Edits to a minibinder against gliding motility lipoprotein GldH

Target, GldH from Chitinophagaceae: MKKIILFALLAMALLQACKRIDVYEKLAFFPKHEWVNTHQPAFTFEITDTAHPYQLFFVMRHSDAYRYRNIWLNIQVKDPDSTYNFTREFKLADGEKWLGTGMDDIYEHRIPFANGAHLLKKGDYTFTLSQIMREDTLGNVLNAGIRVEKVAPQQ

Starting design, an 89-residue minibinder: MDIIEEVKKKLEEVAKEYGFEFEVYFKEDDGRLYLVVNIRVAKKYIEEVNKKALKILGKISKKYGVNVRLLVPDPNTNKKEVEELYGLS

All structures and binding effects described here were computed rather than measured.

The site centred on the target strand running from Ser82 to Glu89. Binder Leu70, Val72 and Asp74 paired through their backbones with target Thr87, Asn85 and Thr83, respectively. The binder's second helix met polar target residues including Asn74 and Gln76, while its third helix and tail covered a hydrophobic patch around target Leu56, Tyr84 and Phe86.

Trial 1. When L88R was introduced into the starting design, the predicted complex was far weaker. Leu88, in the binder's tail, had rested against target Tyr84 and Phe86, and arginine may have fitted these rings less well. The variant could not be placed reliably, and the edit was dropped.

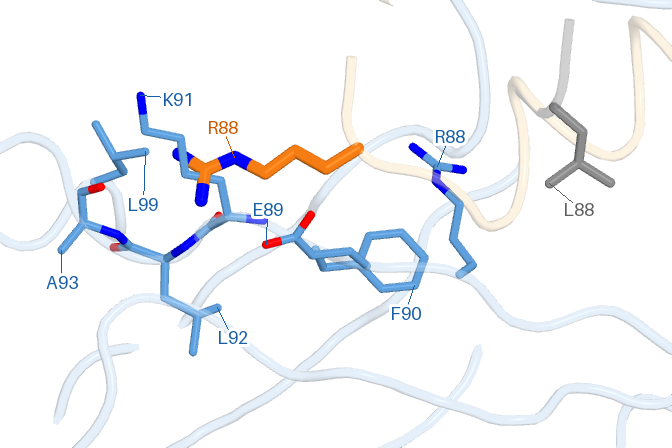
L88R overlaid on the earlier pose, with the old side chain gray, the new one orange, and target residues including Arg88, Glu89 and Phe90 blue. In every panel, a dashed line is a polar contact in that particular model; the text goes by what most predictions agree on, which may be fewer bonds.

Trial 2. Binding was evaluated for R32Y with G87F, which together hurt predicted binding severely. Binder Arg32, on the second strand, had formed a salt bridge with target Glu89, while tail residue Gly87 had grazed target Arg88, Phe113 and Ala114. No dependable pose emerged, and either the lost charge or a bulkier, stiffer tail could have been responsible.

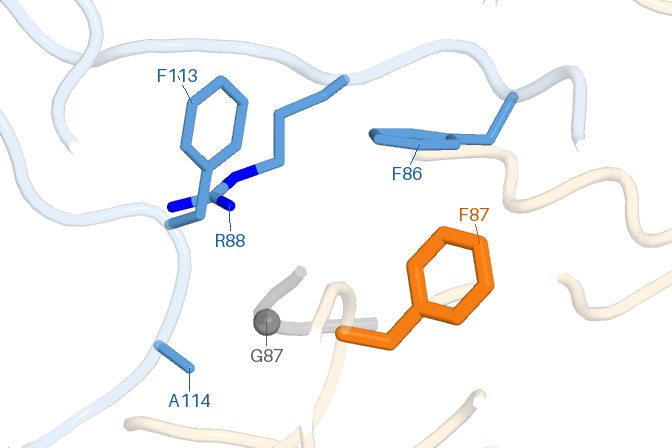
G87F with target Phe86, Arg88, Phe113 and Ala114.

Trial 3. Modeling suggested that R69P with V72A greatly loosened binding relative to the starting design. On the binder's third strand, Arg69 had brushed target Thr87, and Val72 had paired with target Asn85. Proline lacks a backbone NH and alanine favors strands less than valine, so either might have disturbed the pairing, although the new arrangement was uncertain.

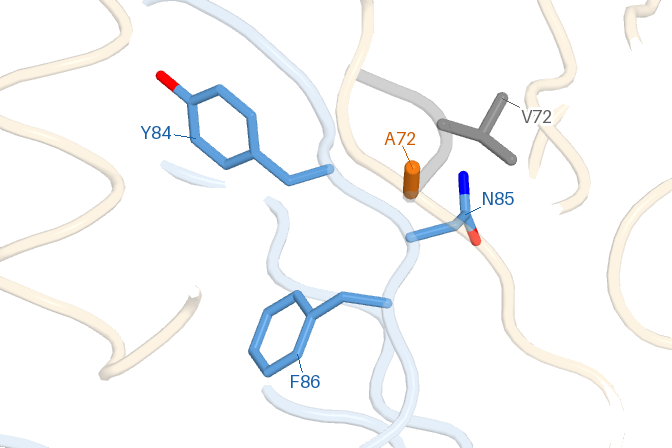
V72A with target Tyr84, Asn85 and Phe86.

Trial 4. With E83I, the modeled association seemed to deteriorate sharply. Binder Glu83, on the third helix, had only marginal contact with target Tyr84, and the variant had no well-defined pose. The contacts did not explain the loss, and the starting design remained the current lead.

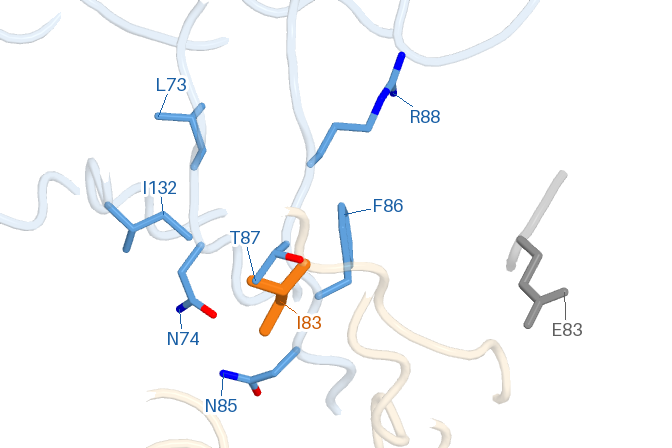
E83I overlaid on the earlier pose, with target residues including Asn74, Asn85 and Phe86.

Trial 5. For predicted binding, E47D was beneficial. Binder Glu47, on the second helix, had packed against and hydrogen-bonded to target Gln76 and formed a salt bridge with target Lys78. Aspartate kept only the hydrogen bond. A shorter side chain may be less costly to hold in place, but the contacts alone did not account for the gain. This variant became the current lead.

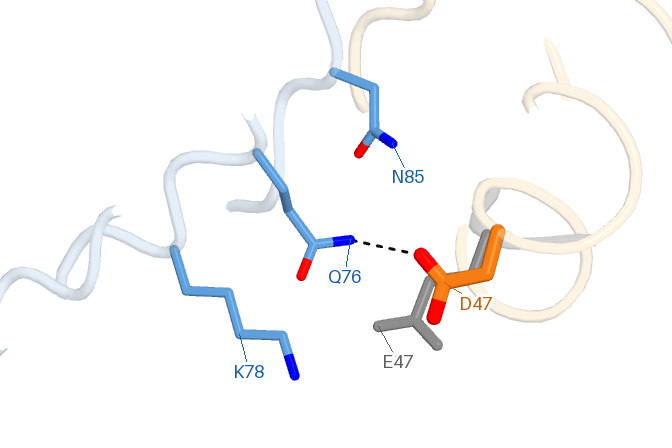
E47D with target Gln76, Lys78 and Asn85.

Trial 6. When I46R was introduced, the computed complex was much weaker than with the current lead. Like isoleucine, arginine at this second-helix position lay against target Thr83 and Asn85, but binder Leu88 lost contact with target Tyr84. A compact, uncharged side chain probably suited this strand surface better.

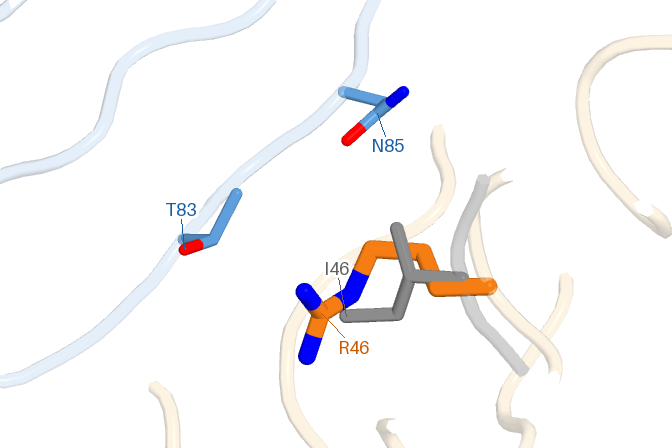
I46R with target Thr83 and Asn85.

Trial 7. Binding was evaluated for N50Y, which was predicted to hurt it badly. Binder Asn50, on the second helix, had hydrogen-bonded to target Asn74 and leaned on target Asn85. Tyrosine was perhaps too large for this polar spot, though its contacts could not be established.

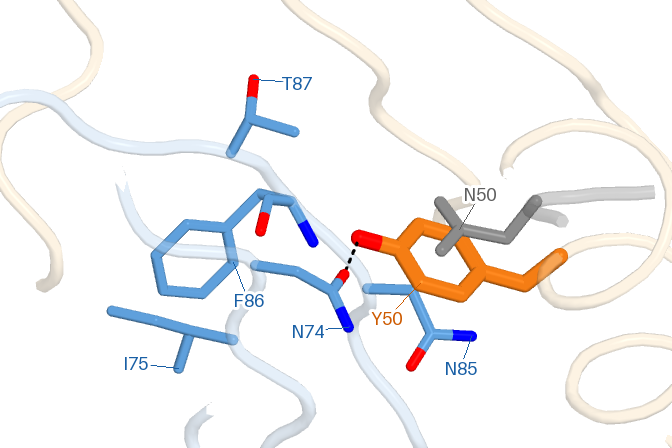
N50Y with target residues including Asn74, Asn85 and Thr87.

Trial 8. Modeling suggested that L88K, versus the current lead, loosened binding substantially. No trustworthy pose was obtained. Like arginine, lysine put a long, flexible side chain where binder Leu88 had fitted against target Tyr84 and Phe86.

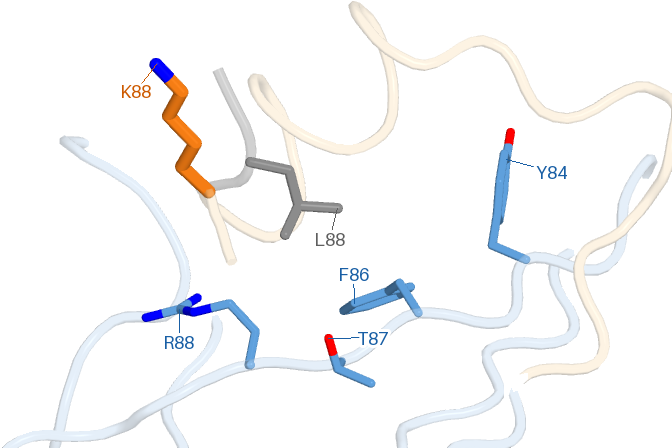
L88K with target Tyr84, Phe86, Thr87 and Arg88.

Trial 9. With Y34F and Y86E, the predicted association deteriorated steeply, leaving the binder's placement unclear. Binder Tyr34, on the second strand, had contacted target Trp72. Binder Tyr86, on the third helix, had nestled among target Leu56, Val77, Tyr84, Phe86 and Phe127. A carboxylate in that hydrophobic pocket was the likelier cause, but this trial did not separate the edits.

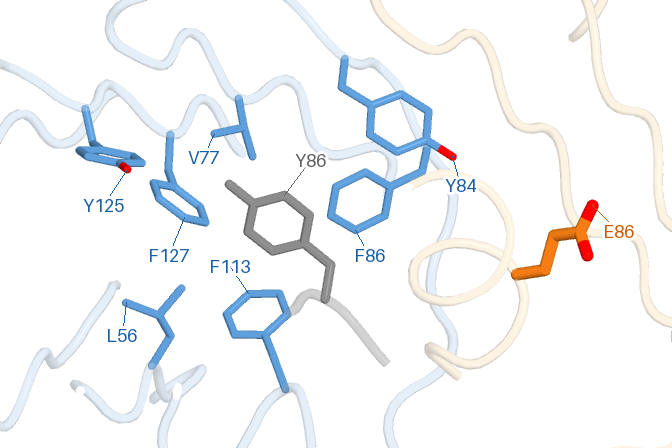
Y86E overlaid on the earlier pose, with target residues including Leu56, Tyr84, Phe86 and Phe127.

Trial 10. For computed binding, L54N was strongly detrimental. Binder Leu54, on the second helix, had packed against target Asn74. Asparagine offers less nonpolar surface and favors helices less, and either could have mattered, though there was no reliable model of the new interface.

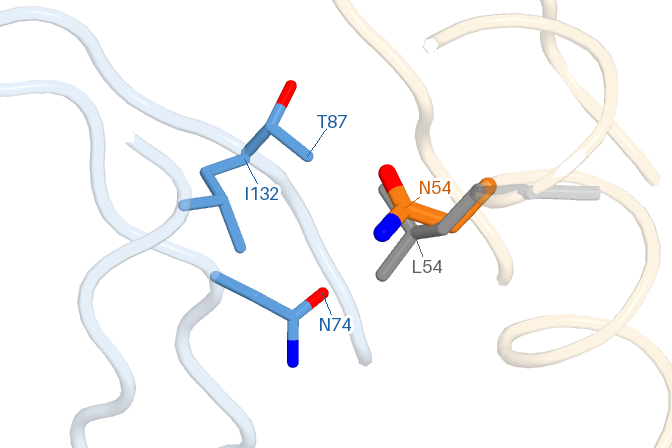
L54N overlaid on the earlier pose, with target Asn74, Thr87 and Ile132.

Trial 11. When L88M was introduced, the predicted complex was far weaker and its geometry uncertain. Because methionine is uncharged and hydrophobic, charge alone could not explain the losses at this position. Leucine's branched shape may have been what suited target Tyr84 and Phe86.

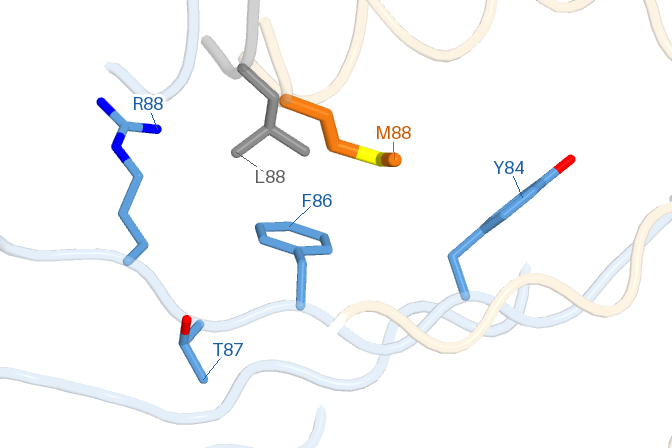
L88M with target Tyr84, Phe86, Thr87 and Arg88.

Trial 12. Binding was evaluated for V82I, which helped in the prediction. This third-helix position still lay against target Tyr84, and the extra carbon may have adjusted how the binder sat. Binder Asn76 gained packing with target Ser82, binder Thr77 a hydrogen bond to the target Thr83 backbone, and binder Tyr86 a hydrogen bond to target Tyr84. Meanwhile, binder Ile46 lost its packing with target Asn85, as did binder Pro73 and Leu88 with target Tyr84. V82I joined E47D in the current lead.

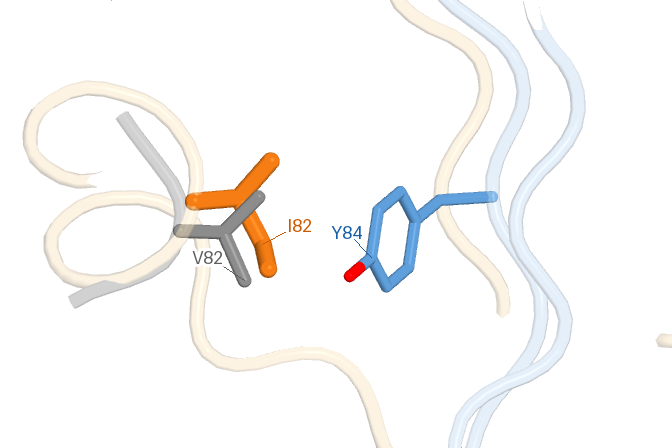
V82I with target Tyr84.

Trial 13. The modeled complex suggested that T77V loosened binding versus the current lead. Valine kept this binder loop against target Tyr84, but the hydrogen bond to the target Thr83 backbone disappeared, as did the packing of binder Asn76 against target Ser82. Since valine resembles threonine in shape, the missing hydroxyl was a plausible cause.

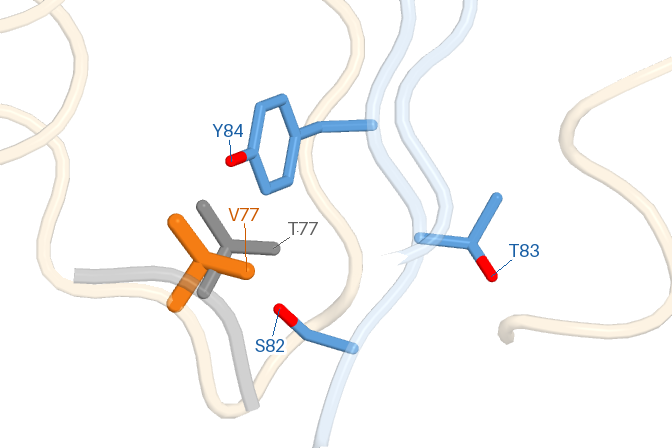
T77V with target Ser82, Thr83 and Tyr84.

Trial 14. With P73R and N76D, the modeled association seemed to improve. Binder Arg73, on the third strand, only skimmed target Thr83 and Tyr84, as proline had. In the following loop, Asn76 had hydrogen-bonded to the target Asp81 backbone and packed against target Ser82, whereas aspartate scarcely reached either. Binder Lys43 gained a hydrogen bond to that backbone, while binder Asn67 lost its packing with target Trp72 and binder Thr77 its contacts with target Thr83 and Tyr84. These changes did not clearly explain the gain, and neither edit could be credited alone. Both entered the current lead.

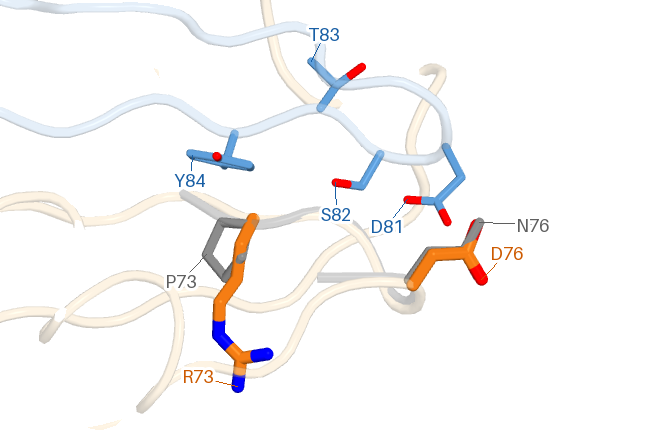
N76D and P73R with target Asp81, Ser82, Thr83 and Tyr84.

Trial 15. For predicted binding, I82P was highly detrimental. Proline still touched target Tyr84, but the pose shifted, probably because it distorted the third helix. Binder Lys43 and Asp47 lost their hydrogen bonds to target Asp81 and Gln76, and binder Ile46 slid from target Thr83 to Ser82. New packing of binder Arg32 against target Trp72 and binder Asn50 against target Thr83 did not compensate.

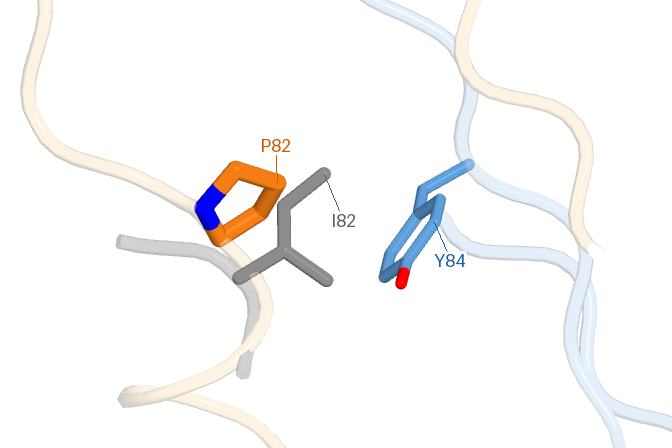
I82P with target Tyr84.

Trial 16. When Y34F was introduced alone, the predicted complex was about as tight as before, and the current lead was kept. Either ring rested on target Trp72, and the starting hydrogen bond from binder Tyr34 to target Glu89 was already absent, so the hydroxyl appeared dispensable. This pointed to Y86E as the damaging edit in trial 9, although the lead had since changed.

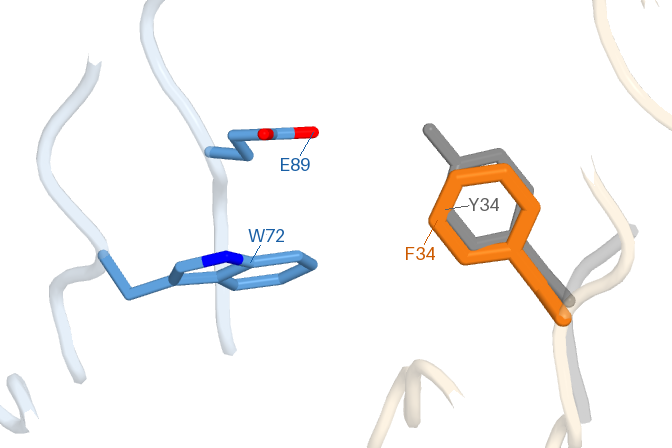
Y34F with target Trp72 and Glu89.

The best design came from trial 14, carried E47D, P73R, N76D and V82I, and was predicted to bind far better than the starting design, with a confidently modeled interface.

Final design: MDIIEEVKKKLEEVAKEYGFEFEVYFKEDDGRLYLVVNIRVAKKYIDEVNKKALKILGKISKKYGVNVRLLVRDPDTNKKEIEELYGLS

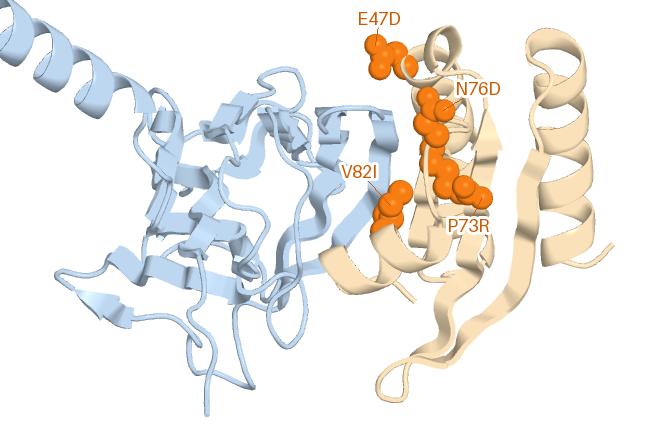
The whole final complex, with the target pale blue, the binder pale orange and the side chains that differ from the start as orange spheres.

The predictions favored a binder that paired its backbone with the target's Thr83 to Thr87 strand through Leu70, Val72 and Asp74, and covered the adjoining hydrophobic patch with closely fitting side chains. On the binder, these were Ile82 against target Tyr84, Leu85 against target Leu56, His118 and Leu120, aromatic Tyr86 in the pocket, and specifically leucine at 88 against target Phe86. Along the binder's second helix, they favored aliphatic residues at 46 and 54 and short polar ones at 47 and 50, hydrogen-bonding to target Gln76 and Asn74. Binder position 34 accepted tyrosine or phenylalanine, Arg32 retained its salt bridge to target Glu89, and Arg73 with Asp76 was favored as a pair.

The predictions disfavored arginine at binder position 46, tyrosine at 50, asparagine at 54, valine at 77, proline at 82, isoleucine at 83, long flexible side chains at 88 and, by inference, negative charge at 86. R32Y with G87F and R69P with V72A were also disfavored, though tested only in combination.